Researcher: What is the target, and what are we placing against it?

Modeller: The target is a DUF29 domain-containing protein from unclassified Endozoicomonas, and the binder is a 64-residue minibinder. Structures and outcomes alike are computed by a prediction model; no assay has measured any of them.

Target sequence: MKNLYETDYYRWVEQQKEYLTNRQFDQLDIDNLIGEIDDMSSELDTLESRLTTLLLHLLKYEYQIRVLNPVLPEPYNCRDWKGTIDRTRLAINKLIKRRPHLQSEVKSLFDEAYVDGKVLAIKAMNNYVQPHQQLNEHSFPEICPWTFDQIMEEDWLP

Starting binder sequence: KKIKLTPKQKKLLAKYKRYLEARRANGDGNLDPEDYGLEGYPLMTIDEQIEAGQLLKAIELAAQ

This is the structural model for those sequences.
Amino acid sequence: MKNLYETDYYRWVEQQKEYLTNRQFDQLDIDNLIGEIDDMSSELDTLESRLTTLLLHLLKYEYQIRVLNPVLPEPYNCRDWKGTIDRTRLAINKLIKRRPHLQSEVKSLFDEAYVDGKVLAIKAMNNYVQPHQQLNEHSFPEICPWTFDQIMEEDWLP
Amino acid sequence: KKIKLTPKQKKLLAKYKRYLEARRANGDGNLDPEDYGLEGYPLMTIDEQIEAGQLLKAIELAAQ
């Protein structure tokens, strides 16, 4: 016979909270509680990874449109990057809807995600340039020029 | 009103034509090297693309 965890997850959550509140520790579903805690850690890593990917592509898009497209004979339409941006926004939105407390963690993850996204954007763009055109850490702002709300706005591009 | 192209210029334009064909075949988006194998299609730097475009424009202007 399956326990409440498998049949009614939200009732199982309330039950475990009651056991903890009343210090009924021998009643706790330890194995499933540990699994839930592991899942929360994994979801933070996933959120940070998604933020990094989103910021990386927004930085590449902004640089392509502002700096490269004006001097290229055939400008890039950035269709593939726009697709990645859309899918990444959807993935972040789904993750936060499933785990609403992750919204409060965005502030702590955002700056590091930007730093990593910038490193990756510089590496990606440097595949296309000569040594005198090489990007470096000064090619993008030191502090992210956008807020989380801006980057998550549907169809927004810098 | 014909422009004589050097062998280097002819090679550059042939490379650019193949590059644009590869771009078009892959949806006309940005071709990230990691996303597609580049076997059989040339990778072009920004400078190579600018030079090829300038050369095509000069040929077009000379033909009027």

Researcher: Where is the site?

Modeller: It combines target helices with the loops beside them. Leu68, Val71 and Leu72 form a greasy patch, Tyr76, Trp81 and Tyr128 add aromatic surface, and Lys60, Glu74, Arg79 and Asp80 bring charge. The binder meets it with two helices and the long loop between them.

Researcher: The first trial combines aspartate 28 to glycine, leucine 43 to aspartate and isoleucine 46 to aspartate. What do the old residues touch, and does the variant retain less affinity for the target than the parent sequence?

Modeller: Loop residue Asp28 only grazes target Asn77 and Arg79. Leu43, also in the loop, packs against Tyr128. Ile46, at the start of helix 2, packs against Leu68, Leu72 and Tyr128, and its backbone hydrogen-bonds with that of Tyr128. Yes, the variant is predicted to retain less. The model settles on no reliable placement for it, so new contacts can't be read. Two mutations put charge where greasy side chains sat, a likely cost, but the trial can't divide the blame.

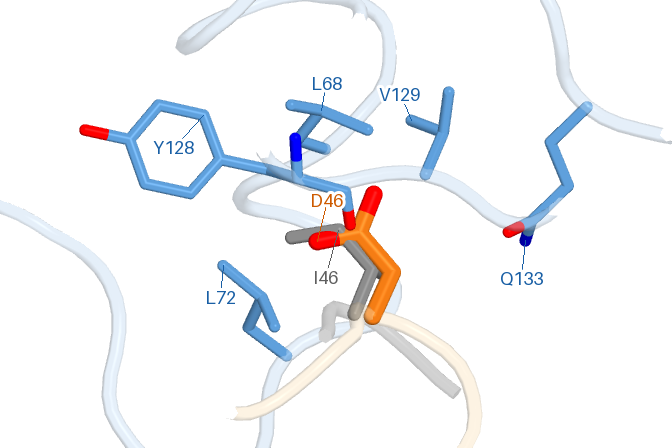
Isoleucine 46 to aspartate beside target Leu68, Leu72 and Tyr128, with the old side chain gray, the new one orange and the target's residues blue. The close-ups each come from a single predicted structure, whose polar contacts are dashed; the text goes by what most predictions agree on, which may be fewer bonds.

Researcher: The parent sequence is unchanged, then. Next come aspartate 28 to methionine, aspartate 47 to glutamate and isoleucine 50 to tyrosine. In helix 2, Asp47 packs on target Gln130 and hydrogen-bonds to Gln133, while Ile50 packs on Val71. Does this variant bind less or more avidly?

Modeller: Less avidly, by prediction, so the parent sequence stays. Again the binding pose is uncertain. Tyrosine is bulkier than isoleucine and may fit poorly by Val71, though the other two mutations could share the cost.

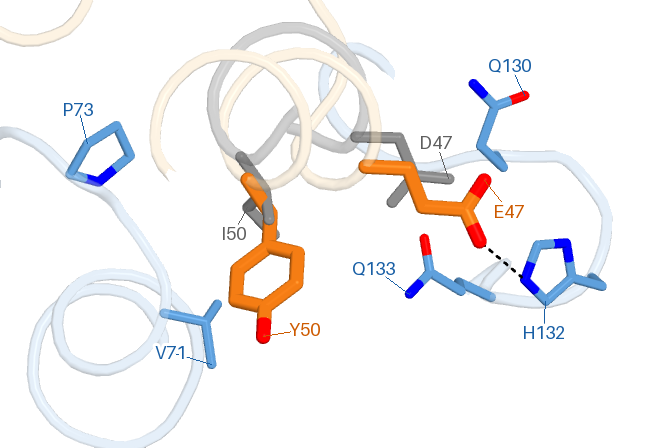
Aspartate 47 to glutamate and isoleucine 50 to tyrosine, with target Val71, Gln130 and Gln133.

Researcher: Now asparagine 30 to aspartate, isoleucine 46 to leucine and isoleucine 50 to alanine. Asn30, in the loop, hydrogen-bonds to target Gln64 and packs on Tyr76 and Trp81. Is the binder's affinity pushed up or down?

Modeller: Down, the model expects, and the parent sequence is kept. No dependable pose shows what the new residues touch. Alanine offers Val71 less greasy surface than isoleucine, which may contribute, but the three effects remain tangled.

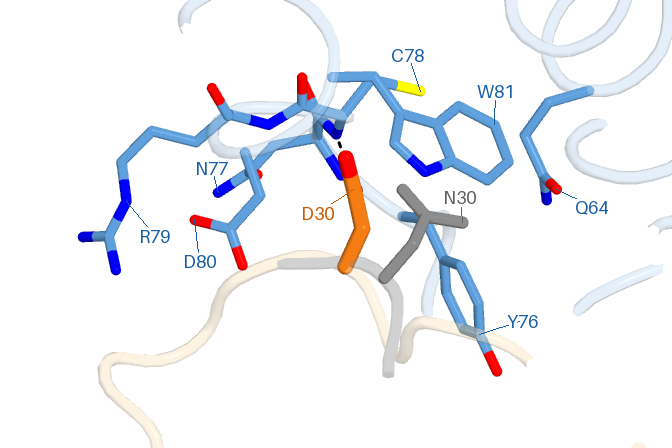
Asparagine 30 to aspartate among target Gln64, Tyr76, Asp80 and Trp81.

Researcher: Suppose we introduce aspartate 28 to threonine, asparagine 30 to histidine and threonine 45 to glutamine. Thr45, in the loop, packs on target Tyr128 and hydrogen-bonds to Gln130. Should we expect the binder to improve?

Modeller: No, the prediction is a decline, and the parent sequence stands. The variant's placement is too uncertain to name new contacts or to say which mutation does the harm.

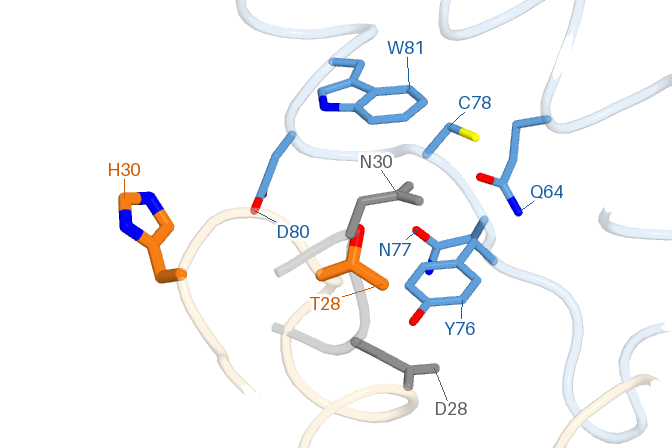
Asparagine 30 to histidine and aspartate 28 to threonine, with target Gln64, Tyr76, Asn77 and Trp81.

Researcher: Rank arginine 23 to lysine, aspartate 32 to isoleucine and glutamine 49 to leucine against the parent sequence. Which binds more strongly?

Modeller: First, the old contacts. In helix 1, the Arg23 side chain hydrogen-bonds to the backbone of target Glu74 and Pro75 and packs on Glu74 and Tyr76. Loop residue Asp32 forms a salt bridge with Lys60 and hydrogen bonds with Trp81 and Tyr128. Gln49, in helix 2, packs on Leu72. The parent sequence is the predicted stronger binder and carries on. The variant's pose is unreliable; one plausible cost is that isoleucine's side chain can neither pair with Lys60 nor hydrogen-bond.

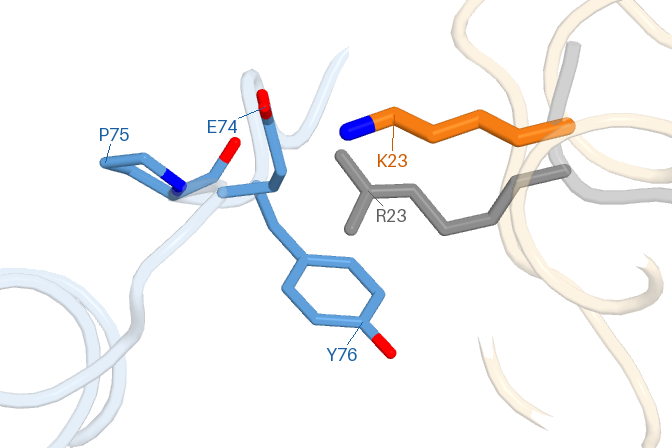
Arginine 23 to lysine, with target Glu74, Pro75 and Tyr76.

Researcher: Next is a single mutation, glycine 29 to asparagine. Gly29 sits in the loop, just brushing target Tyr76, Asn77, Arg79 and Asp80. Does the mutation reduce binding?

Modeller: No, it is predicted to increase it, so this variant becomes the parent sequence. The Asn29 side chain hydrogen-bonds to the backbone of Trp81 and packs on that residue. Nearby, the Gly27 backbone pairs with that of Arg79, and the Asp28 side chain reaches the backbone of Asn77. Asp32 loses its links to Lys60 and Trp81. The likely gain is a polar side chain where glycine had none.

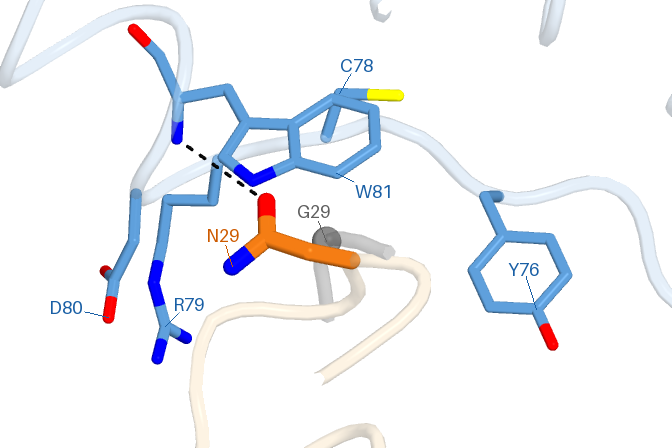
Glycine 29 to asparagine, with target Arg79, Asp80 and Trp81.

Researcher: On that new parent sequence, try asparagine 30 to aspartate alone. Asn30 now hydrogen-bonds to target Gln64 and Tyr76 and packs on Tyr76, Trp81 and Tyr128. Does the variant retain less affinity?

Modeller: Yes, it is predicted to retain less, and Asn30 stays. Asp30 keeps only Trp81, by packing and a hydrogen bond, and sits close to the like-charged Asp80. Asp32 regains its salt bridge with Lys60, but the Gly27 and Asp28 contacts just described disappear. Repulsion from Asp80, uncompensated here, may be part of the cost.

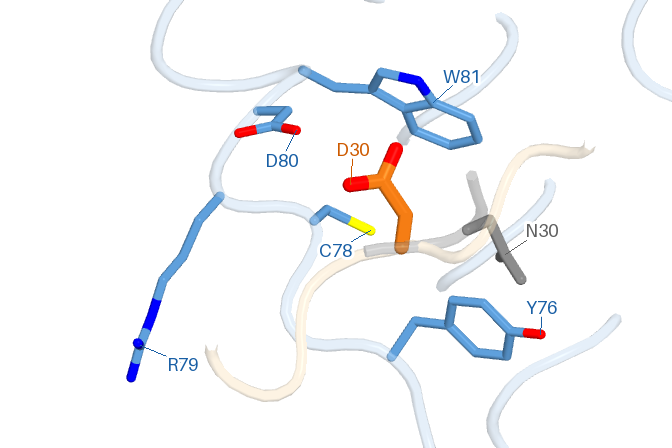
Asparagine 30 to aspartate, with target Tyr76, Asp80 and Trp81.

Researcher: What if the same mutation comes with aspartate 28 to asparagine and proline 33 to phenylalanine? In the parent sequence Asp28 packs on target Tyr76 and Asn77 and hydrogen-bonds with the backbone of Asn77 and Cys78; Pro33 merely brushes Asn127. Does this variant bind less or more avidly?

Modeller: More avidly, according to the prediction, and all three mutations are carried forward. The Asp30 side chain now hydrogen-bonds to the backbone of Arg79, Asp80 and Trp81, while Asn29 pairs backbone to backbone with Asn77 and Cys78. Asn28 makes only slight contact, and Phe33 has no lasting one. Asp30 is still near Asp80; removing the negative charge at position 28 may make that tolerable, though no trial isolates this.

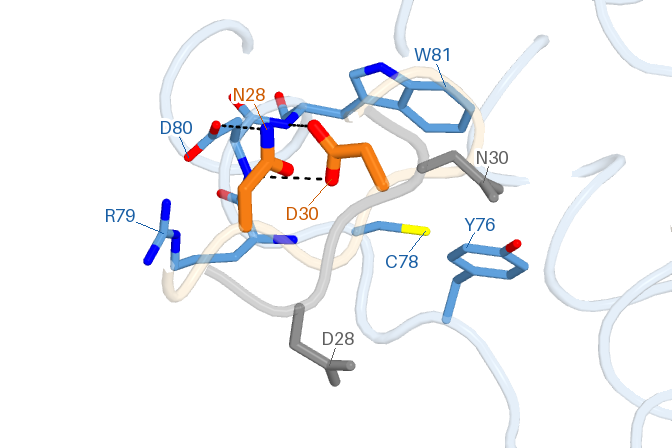
Asparagine 30 to aspartate and aspartate 28 to asparagine, with target Cys78, Arg79, Asp80 and Trp81.

Researcher: Now isoleucine 46 to valine alone. In the current parent sequence Ile46 packs on target Leu68. Is affinity pushed up or down?

Modeller: Down, the model predicts, so isoleucine remains. Yet Val46 packs on both Leu68 and Leu72, and its backbone hydrogen-bonds with that of Tyr128. Thr45 does lose its packing on Gln130. The contacts don't explain the decline; valine's smaller greasy side chain is a possible factor.

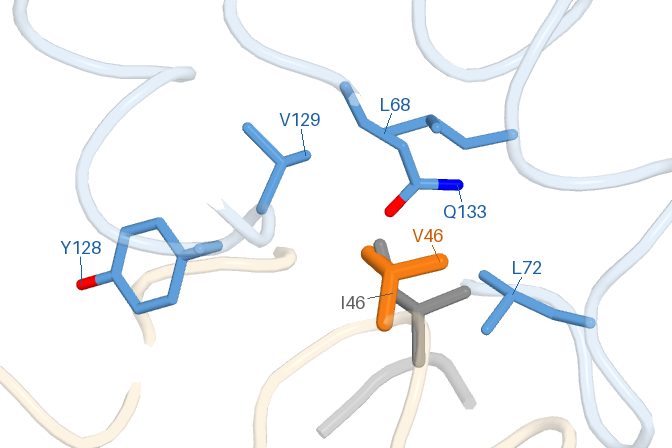
Isoleucine 46 to valine, with target Leu68, Leu72 and Tyr128.

Researcher: If we introduce tyrosine 16 to arginine, asparagine 26 to aspartate and glutamine 49 to isoleucine, should we expect improvement? In helix 1, Tyr16 packs on target Pro73 and Asn26 skims Arg79; in helix 2, Gln49 packs on Leu72 and hydrogen-bonds to Tyr76.

Modeller: No, expect a large decline; the parent sequence is retained. The pose is again unresolved. Isoleucine's side chain can't replace the hydrogen bond to Tyr76, and arginine lacks the aromatic ring that met Pro73. Either loss could matter.

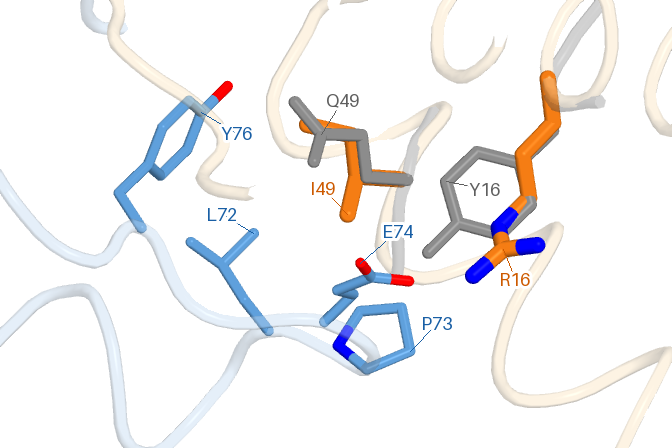
Glutamine 49 to isoleucine and tyrosine 16 to arginine, with target Leu72, Pro73 and Tyr76.

Researcher: Rank leucine 43 to isoleucine against the parent sequence, where Leu43 no longer has a steady contact with the target.

Modeller: Neither leads: they look equivalent in the prediction, and the parent sequence keeps Leu43. Ile43 has no steady target contact either. Swapping one greasy side chain for another of the same size plausibly changes little here.

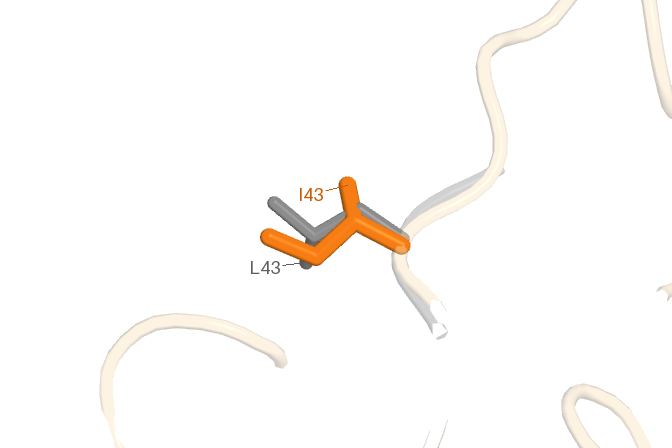
Leucine 43 to isoleucine, with no target residue close enough to be drawn.

Researcher: Does glutamate 21 to alanine reduce binding? Glu21 is in helix 1 and holds no steady contact with the target.

Modeller: Yes, the predicted reduction is large, and Glu21 is kept. Ala21 touches nothing on the target either, so any effect is indirect. Elsewhere, Asn29 loses its backbone pairing with Asn77 and Cys78, and Asp30 loses its bond to the backbone of Asp80. Those losses fit the decline, but how position 21 causes them is unclear.

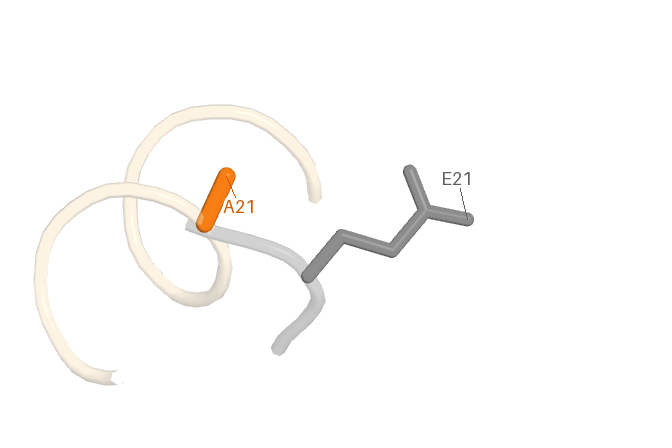
Glutamate 21 to alanine, with no target residue close enough to be drawn.

Researcher: Then three more in helix 1: tyrosine 19 to methionine, alanine 22 to isoleucine and asparagine 26 to histidine. Tyr19 hydrogen-bonds to target Tyr76, Ala22 touches nothing there, and Asn26 skims Arg79. Does the variant retain less affinity?

Modeller: No, it is predicted to hold far more, and it becomes the parent sequence. Met19 only grazes Tyr76, Ile22 remains without contact, and His26 still skims Arg79. Tyr36 gains packing on Asp80. These contacts hardly explain so large a gain, and the three mutations aren't separated.

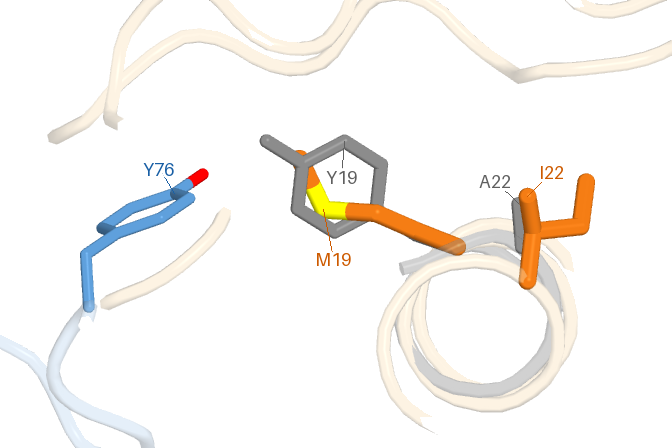
Tyrosine 19 to methionine and alanine 22 to isoleucine, with target Tyr76.

Researcher: Next, asparagine 29 to tryptophan, leucine 31 to tyrosine and isoleucine 46 to leucine. Asn29 now bonds through its backbone to target Asn77 and Cys78 and through its side chain to Asp80. Leu31 packs among Tyr76, Trp81, Met125 and Tyr128. Less or more avidly?

Modeller: Far less avidly, by prediction; the parent sequence stays. Trp29 and Tyr31 barely meet Asn77 and Tyr76 respectively, although Leu46 packs on Leu68, Leu72 and Val129. Bulky tryptophan lacks asparagine's amide, which probably hurts, but the trial can't isolate it.

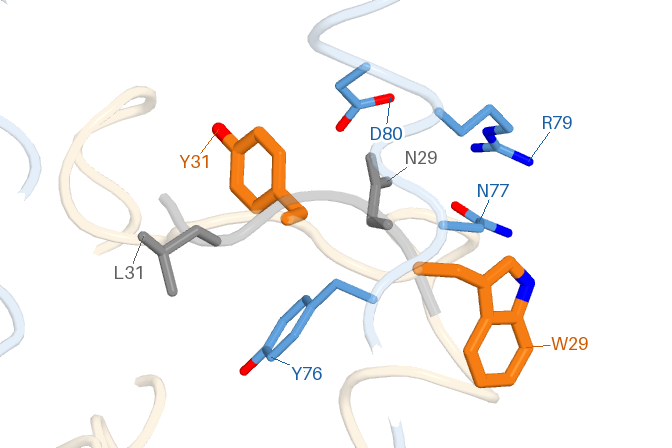
Leucine 31 to tyrosine and asparagine 29 to tryptophan, with target Tyr76, Asn77 and Asp80.

Researcher: Consider isoleucine 46 to valine again, now with leucine 55 to isoleucine and leucine 61 to glutamate. Those two helix 2 leucines have no steady target contact. Up or down?

Modeller: Down, the model expects, leaving the parent sequence in place. Val46 again packs on Leu68 and Leu72 and gains the backbone bond with Tyr128; positions 55 and 61 still touch nothing. The direction matches valine 46 on its own, but the contacts don't reveal why.

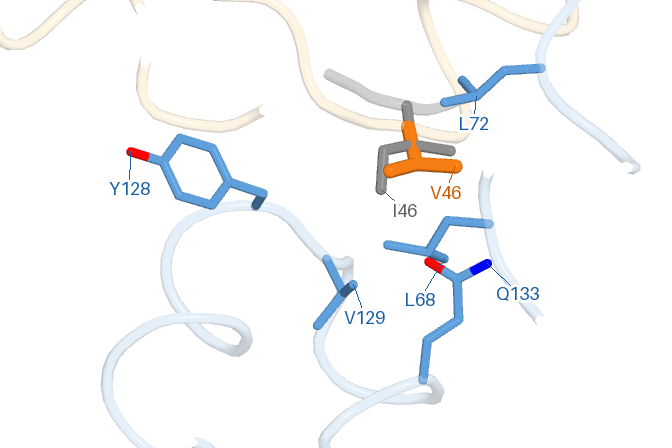
Isoleucine 46 to valine, with target Leu68, Leu72 and Tyr128.

Researcher: And arginine 23 to serine, leucine 31 to methionine and aspartate 32 to asparagine? Arg23 still grips the backbone of target Glu74 and Pro75 and packs on Tyr76; Asp32 hydrogen-bonds to Trp81 and packs on Trp81 and Tyr128. Should we expect improvement?

Modeller: No, a large decline is predicted, and the parent sequence is unchanged. Ser23 has no steady contact. Met31 packs on Gln64, Leu68, Tyr76 and Tyr128, while Asn32 keeps its packing but not the bond to Trp81. Asn29 also loses its backbone pairing with Asn77 and Cys78. Serine is probably too short to replace arginine, though the blame is shared.

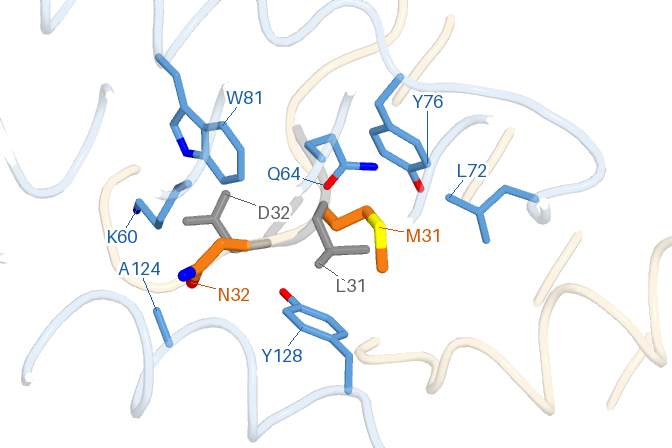
Leucine 31 to methionine and aspartate 32 to asparagine, with target Gln64, Tyr76, Trp81 and Tyr128.

Researcher: Which design stands at the end?

Modeller: The one set by the helix 1 trio of methionine 19, isoleucine 22 and histidine 26, which also carries asparagine 28, asparagine 29, aspartate 30 and phenylalanine 33. It is predicted to bind far more strongly than the starting design.

Final binder sequence: KKIKLTPKQKKLLAKYKRMLEIRRAHGNNDLDFEDYGLEGYPLMTIDEQIEAGQLLKAIELAAQ

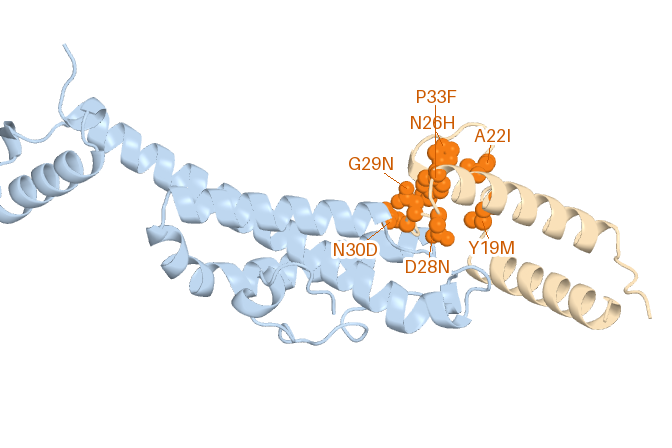
The whole final complex, target pale blue and binder pale orange, with side chains that differ from the start shown as orange spheres.

Researcher: So what does this target want from a binder?

Modeller: The predictions favor a polar loop at positions 28 to 30 against target residues 77 to 81. Asparagine at 29 has the clearest support, since it helped alone. Aspartate at 30 is favored only alongside asparagine 28 and phenylalanine 33; alone it was predicted to hurt. Next to that loop, leucine 31 suits the aromatic surface and aspartate 32 the bond to Trp81, though their replacements were tested only in groups.

In the helices, keep arginine at 23 for the backbone of Glu74 and Pro75, tyrosine at 16 for Pro73, and glutamine at 49 for Leu72 and Tyr76; here too the evidence comes from combined mutations. Isoleucine is favored at 46, where even valine alone was predicted to weaken binding, and probably at 50, beside Val71. Avoid putting charge into that greasy patch, and don't dismiss residues that touch nothing: losing glutamate 21 alone was predicted to be very costly.